Shaping a nanobody against phage regulatory protein CII

The surface this nanobody covers is mostly helical, with small and hydrophobic side chains lying among charged ones and short stretches of loop alongside. It belongs to phage regulatory protein CII (CP76) from an unclassified Rhizobium.

The target, possibly one domain of that protein: MRLKSDHLRGISAEEVRTIKKATEAAYRLAGGVSVVTTRTRASISQLSKYASTNAENDETLIPLDIAVEVDRAAGSPIILTAYGEILGFQLVAAAPAEELEGAVTEADAHMIARKAMGLAEEIFSALEDNVIDALEKRTIIDKCHRLKRLVRDMVKRLGGA

The starting nanobody: EVQLVESGGGLVQPGGSLRLSCAASGRASEIEVMAWYRQAPGKGRELVAGIILSFYKKYADSVKGRFTISRDNAKNTLYLQMNSLRPEDTAVYYCAASLEVTEDTDLGNPGSYDYWGQGTLVTVSS

Co-folded model of the target and the binder:
């Protein structure tokens, strides 16, 4: 078993830190490691190591496939942009062949209905004993944020028409 | 616990340039999200440019290609290089910040920012 690297690296310690900070920020933007682990092949433990700046994890960086999945879940290519910065390149979003109309579909209506019902059920459940504890408060707030994001996305599509 | 102080505003002719600075203090080393907003008389605050960490950047369409946001983490200072200034860029420019990225971080939403500076006036006029 090889110990911590016994070869010179072509990537600096500061560059590794940049990748790891971008990785952690991408996890948070995506909803945290508990969400990310449901969207990737990685366990929470693996995800934690990818973002860890502890010296023992210096050579444990996020695999490319997982980085793509995380950036997609985050809705912004945070990790990929960090790689571009390190290499002296700037990412430019691919232009769509033409602007898409802000179409609203039956799927959008179903998704809004599901999320709104889930939030309402969570509130009703929390109020059964007329006290909302800290865990229930956090859960309700998280569901509010997710519904808010869904609504914002719909408004953006309609305003973009 | 975070204080933001803008500087570099002033009077400039159309086509001119200015560089704004925002010095962060207090818990400034913990800041992950920053932005420049502006407010023209009689209008609401609008995003000019935002930055996550030191590299992920977003610009309002009206300033793309003319303005550049950047950040020096060692100095805890946010910059806005403004080139090819126009009369419609006249506004009070505000520095905004939040300590950490969250699921709800949206650079274009003023509600994403917990800390705001007092602003610096930029006037573009002949």

Every structure and every effect on binding here comes from computation, not experiment. Residues are numbered sequentially along each chain, not by an antibody scheme.

At the start, the binder's CDR1 offers E32 for a salt bridge with target R28. In CDR2, L53 rests on target K21, while F55 and Y56 cover the patch around target I78 and T81. In CDR3, V101 lies against target A25 and L29, and E103 pairs its backbone with that of target R28. Each step makes its swaps in the baseline, the best binder so far.

1. What happens when CDR3 takes E103M+T105F? Computed binding goes down sharply. Binder E103 had hydrogen-bonded to the backbone of target R28 and rested on target G31, while binder T105 only grazed target L29. The variant cannot be placed reliably on the target. Lost charge or added bulk could be responsible, and the pair does not separate them.

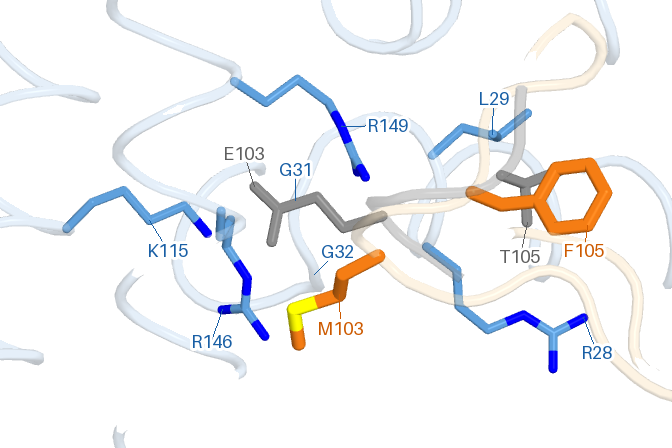
E103M+T105F near target R28, L29, G31 and R146, with old side chains gray, new ones orange and target residues blue. Each close-up shows one of several predicted models, with close polar atoms joined by dashes; only those that persist from model to model count as bonds in the text.

2. How does V101Q, also in CDR3, fare? It underperforms badly in silico. The valine sat against target A25 and L29, and with glutamine no dependable complex emerges. A longer, polar side chain probably suits this small hydrophobic spot poorly.

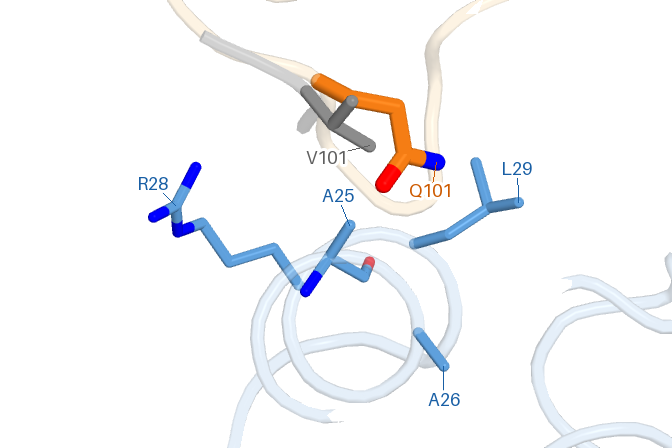
V101Q laid onto the earlier design's pose, beside target A25, A26, R28 and L29.

3. Does G111S, farther along CDR3, matter? Computed binding stays about level. Neither glycine nor serine keeps a lasting contact with the target, so the added hydroxyl has no evident partner. The swap is not kept.

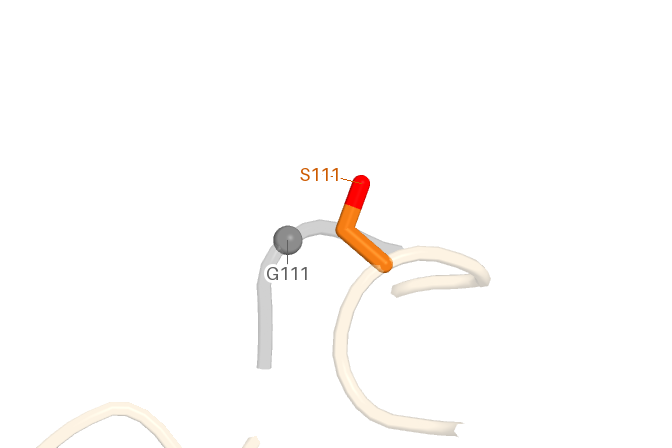
G111S, with no target residue near enough to draw.

4. What about lengthening a CDR3 acid with D104E? The prediction hardly moves. Aspartate only brushed target R152, and glutamate, with the same charge and more reach, finds no regular partner. The starting design remains the baseline.

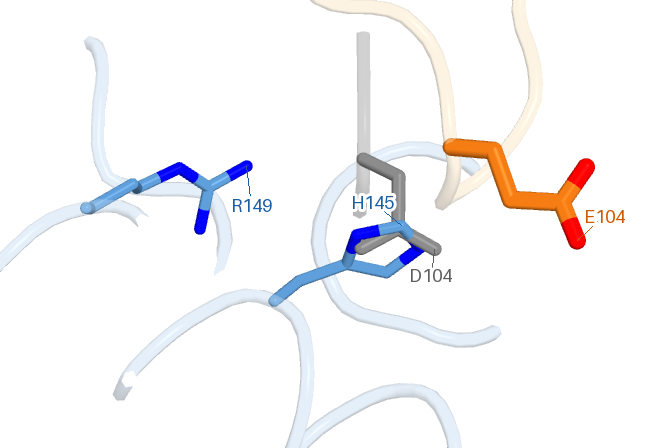
D104E with target H145 and R149.

5. What comes of Y56F+G108Y, in CDR2 and CDR3 respectively? The pair is predicted to strengthen binding and becomes the baseline. Without its hydroxyl, binder residue 56 gives up a hydrogen bond to target S76, but the ring still covers target S76, I78 and T81 and now meets P77 too. Binder Y108 lies against target R149, where glycine held nothing, and binder E103 gains a backbone hydrogen bond to target K115. Either ring could contribute through added packing.

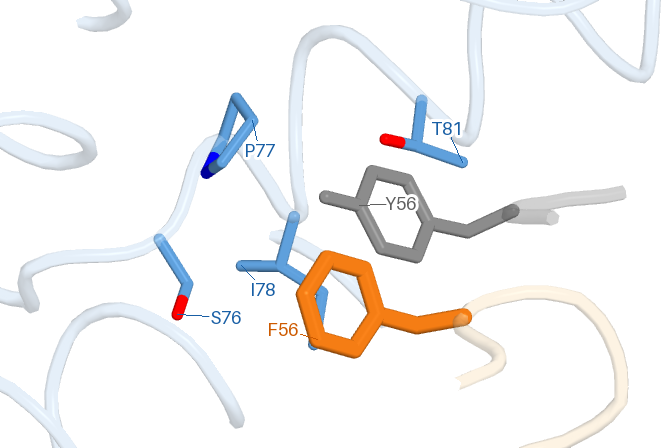
Y56F against target S76, P77, I78 and T81.

6. Where does L53K+N109L lead? To a steep fall in computed binding, with no trustworthy placement of the binder. In CDR2, L53 had leaned on target K21, and in CDR3, N109 had skimmed target D142 and R146. Setting lysine beside lysine may cause repulsion, though the loss of asparagine could matter as well.

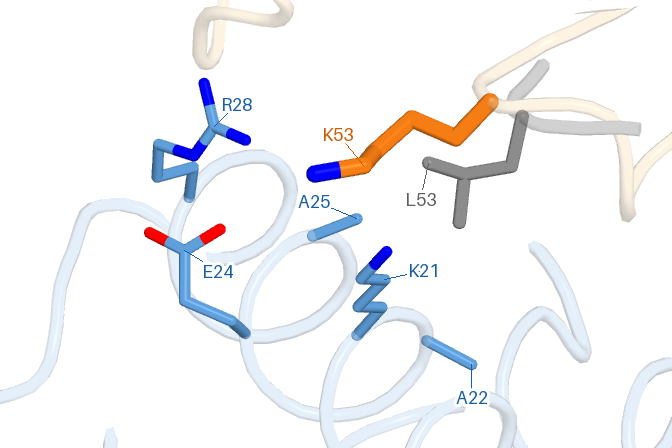
L53K near target K21, E24, A25 and R28.

7. What does F56L do in CDR2? It is predicted to weaken binding. Leucine still reaches target P77 and I78 but leaves S76 and T81, and a baseline salt bridge between binder D104 and target K115 disappears. A broad ring seems to span this patch better than a smaller, branched side chain, and phenylalanine stays.

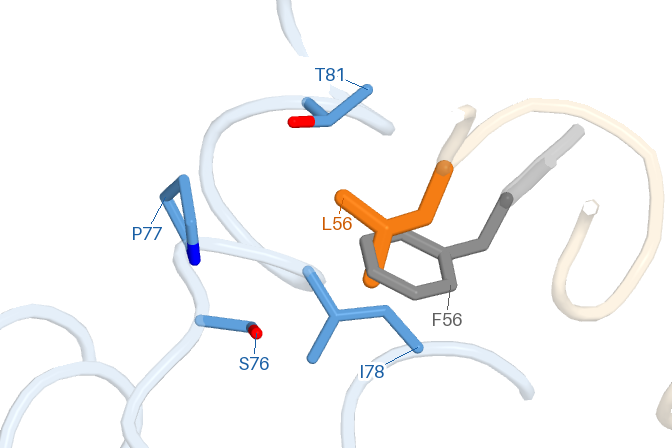
F56L against target S76, P77, I78 and T81.

8. How does CDR3 respond to T102S+L107F? The variant roughly matches the baseline in silico and is set aside. Serine grazes target R28 and L29 just as threonine did, and neither side chain at binder position 107 settles on the target.

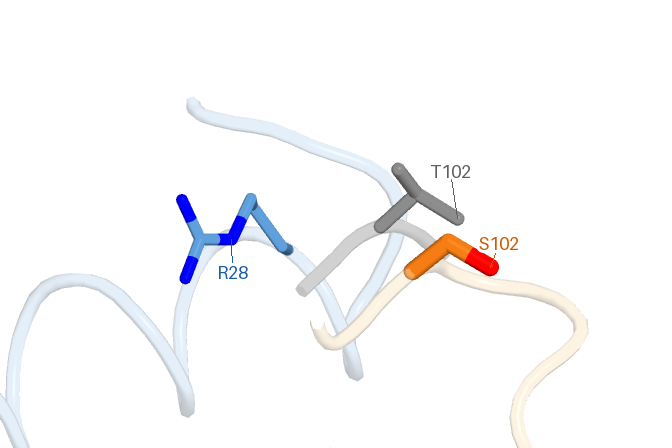
T102S beside target R28.

9. What if a CDR3 acid becomes aromatic, as in D104Y? Computed binding is essentially unchanged, and so is the baseline. Here the aspartate forms salt bridges with target K115 and R146, plus a backbone hydrogen bond to R146. Tyrosine instead lies against target K143 and hydrogen-bonds to it, while binder E103 loses touch with target R114. The gains and losses may roughly cancel.

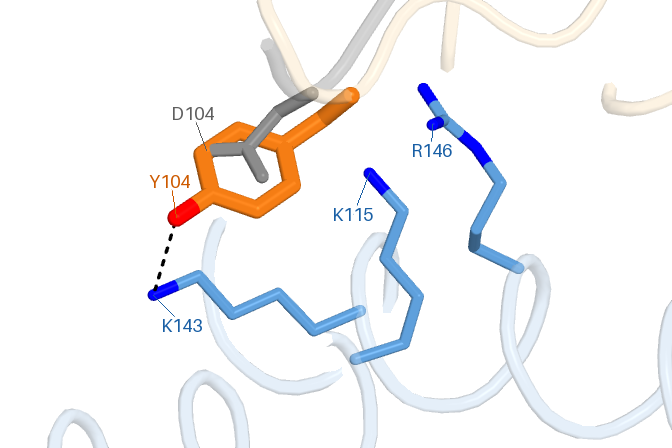
D104Y among target K115, K143 and R146.

10. What follows from reversing a CDR3 charge with E100K? It outperforms the baseline in silico and is carried forward. Both side chains merely brush target R28, while binder E103 loses its contact with target R114 and binder D104 its salt bridge with target K115. These contacts do not explain the gain.

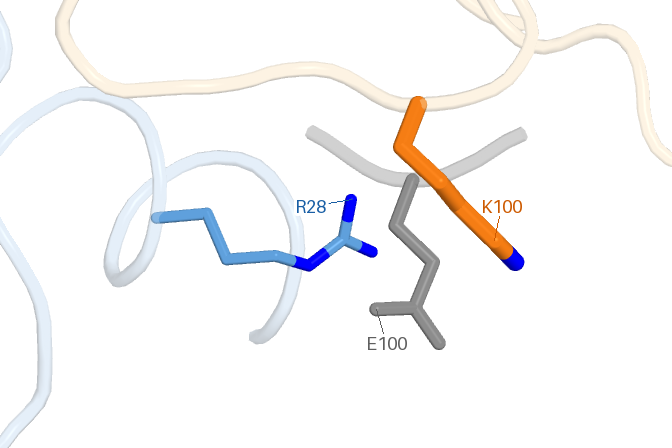
E100K beside target R28.

11. What is the effect of T105I+G111Q in CDR3? Binding is predicted to weaken greatly. Isoleucine grazes target L29 as threonine did, and glutamine loses the faint contacts that glycine now makes with target R138 and D142. Such small changes hardly account for the drop. The larger glutamine or the more hydrophobic isoleucine may disturb the loop's shape.

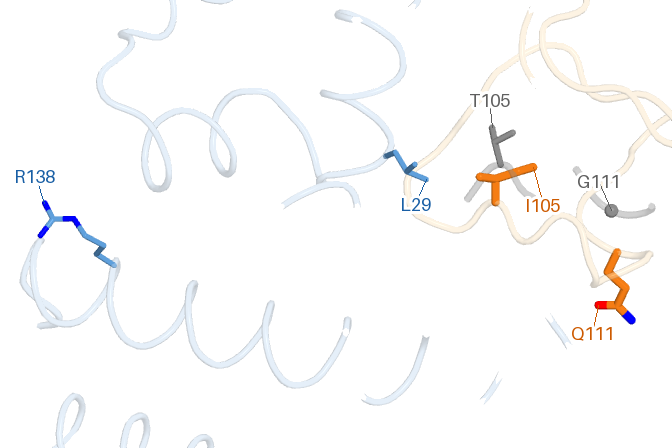
T105I+G111Q with target L29 and R138.

12. Does shortening a CDR1 acid with E30D register? It makes no appreciable difference in silico. Neither residue holds on to the target, and the charge is conserved. The baseline keeps its glutamate.

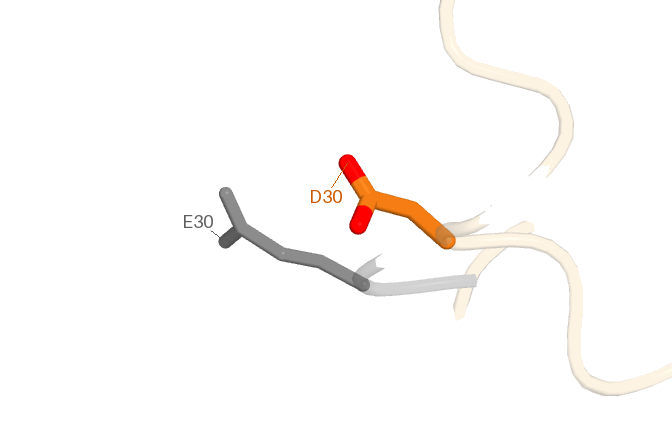
E30D, with no target residue close enough to show.

13. How do the neighbouring CDR3 swaps E103K+D104E turn out? Computed binding goes down. Lysine preserves the backbone bond with target R28, but shifts from target G31 to L29 and loses glutamate's salt bridge with target R146. Binder residue 104 loses a light touch on target R149, and binder E32 ends up near the like-charged target E24. Since D104E alone was neutral earlier, the charge reversal is the likelier cause.

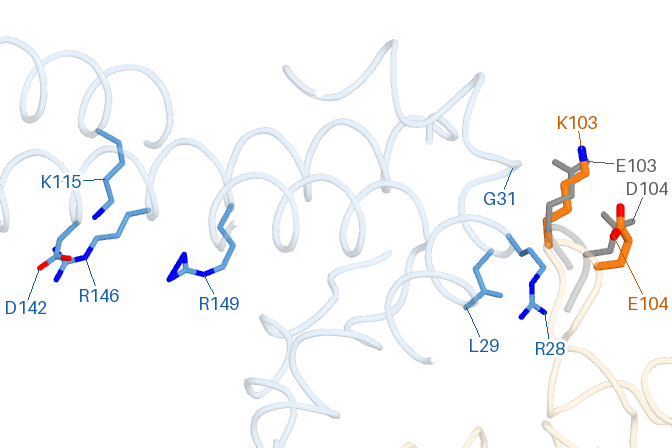
E103K+D104E near target R28, L29, G31, R146 and R149.

14. What happens when two CDR3 side chains shrink, in T102S+D104G? Computed binding goes up, giving a new baseline. Threonine had only skimmed target R28 and L29, and aspartate target R149. Now binder S102 hydrogen-bonds to target D142, which also takes backbone hydrogen bonds from binder E103 and G104. Salt bridges appear from binder E103 to target K143 and from binder D106 to target R152. Glycine's flexibility may let the loop settle around target D142. T102S was part of a neutral pair in step 8, but neither swap is tested alone, so the credit stays with the combination.

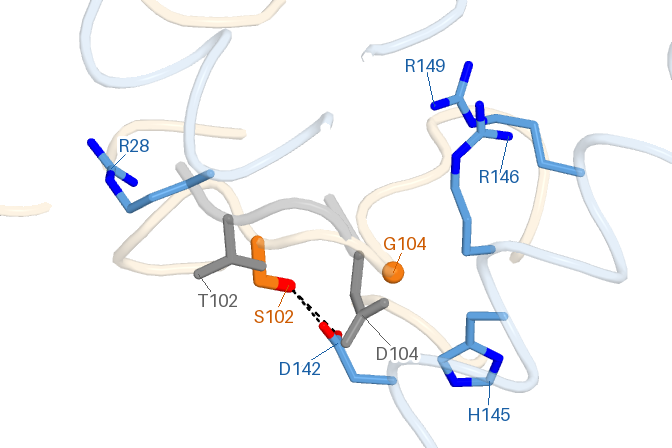
T102S+D104G near target R28, D142, H145, R146 and R149.

15. And E103K by itself, in this version of CDR3? It underperforms by a wide margin in silico. The backbone bond with target R28 and the contact with target G31 survive, but the salt bridges to target K115 and K143 and the packing against R146 vanish. Binder residues 102 to 104 all lose their hydrogen bonds to target D142, binder D106 leaves target R149, and binder K100 comes close to the positive target R28. This basic cluster appears to call for an acid, which may also hold the surrounding loop in place.

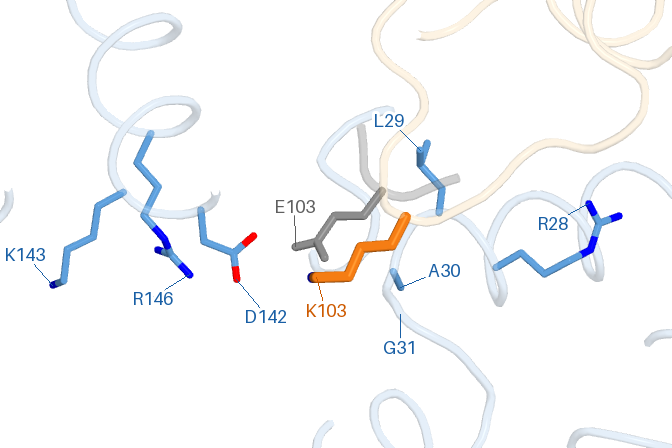
E103K among target R28, G31, D142, K143 and R146.

16. What does Y108G, restoring an original CDR3 residue, reveal? It is predicted to weaken binding. The tyrosine by now rests against target R152, whereas glycine makes no lasting contact, and binder G111 loses a backbone hydrogen bond to target H145. This isolates a contribution from Y108 in the present baseline, plausibly because an aromatic ring packs well along an arginine.

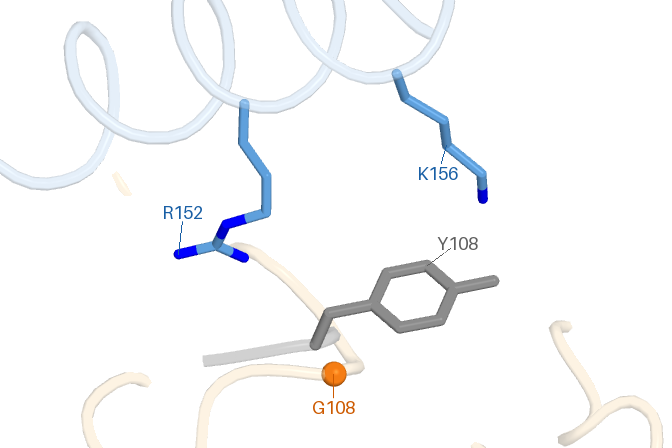
Y108G with target R152 and K156.

17. What becomes of CDR3 with G104L+N109P? Computed binding drops heavily, and no reliable bound arrangement is found. Binder G104 had made a backbone hydrogen bond to target D142, while binder N109 hydrogen-bonded to target H145 and lay against target K148. Leucine may crowd the turn, and proline both restricts the backbone and removes the side-chain amide. Either could be the cause.

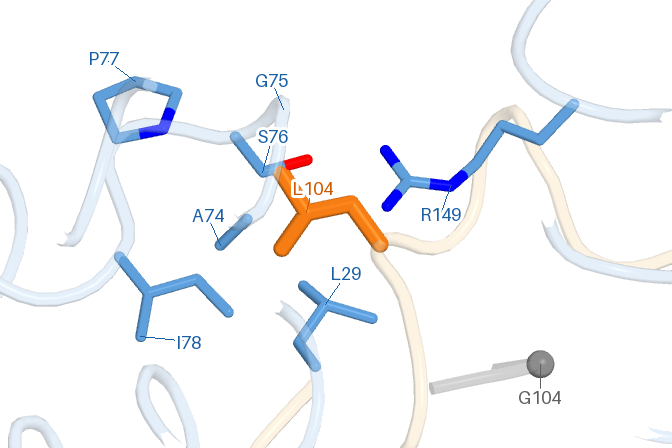
G104L laid onto the earlier design's pose, with target L29, S76, P77, I78 and R149.

The best design is the baseline from step 14. It carries Y56F+E100K+T102S+D104G+G108Y and far outperforms the starting nanobody in silico.

Its sequence: EVQLVESGGGLVQPGGSLRLSCAASGRASEIEVMAWYRQAPGKGRELVAGIILSFFKKYADSVKGRFTISRDNAKNTLYLQMNSLRPEDTAVYYCAASLKVSEGTDLYNPGSYDYWGQGTLVTVSS

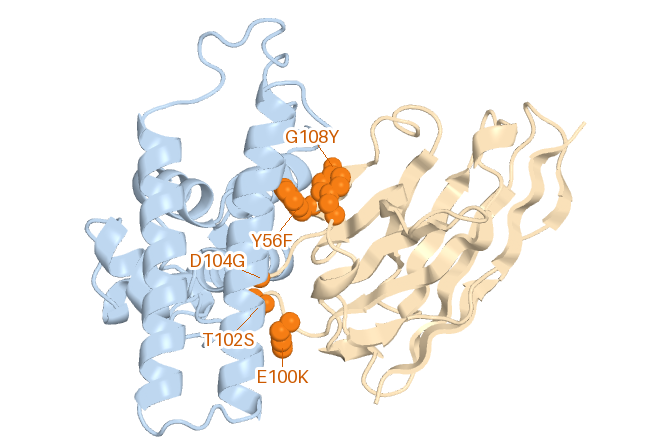
The whole final complex, with the target pale blue, the binder pale orange and the side chains that differ from the start as orange spheres.

So what does this target want from a binder? On one side, the predictions favor hydrophobic cover: binder F55 across target T18, A22, I78, T81, A82 and E85, an aromatic ring at binder position 56 over target S76, P77, I78 and T81, and the compact binder V101 on target A25 and L29. Binder L53 against target K21 and binder E32 paired with target R28 complete this region, though they, like F55, are never varied alone.

On the other side, the predictions favor a CDR3 that complements a largely basic helical surface. Binder E103 is central, joining the backbone of target R28 to salt bridges with target K115 and K143. The small binder residues S102 and G104 flank it and bond to target D142, the binder's acidic D106 and aromatic Y108 meet target R152, and binder N109 and G111 bond to target H145. Lysine is favored at binder position 100, for reasons the contacts leave open.

The clearest things to avoid in the binder are a positive charge at 103, a long polar residue at 101, and the loss of the ring at 56 or 108. Lysine at 53, bulky hydrophobic residues at 105, leucine at 104, replacements for N109 and glutamine at 111 also deserve caution, though each is disfavored only as part of a pair.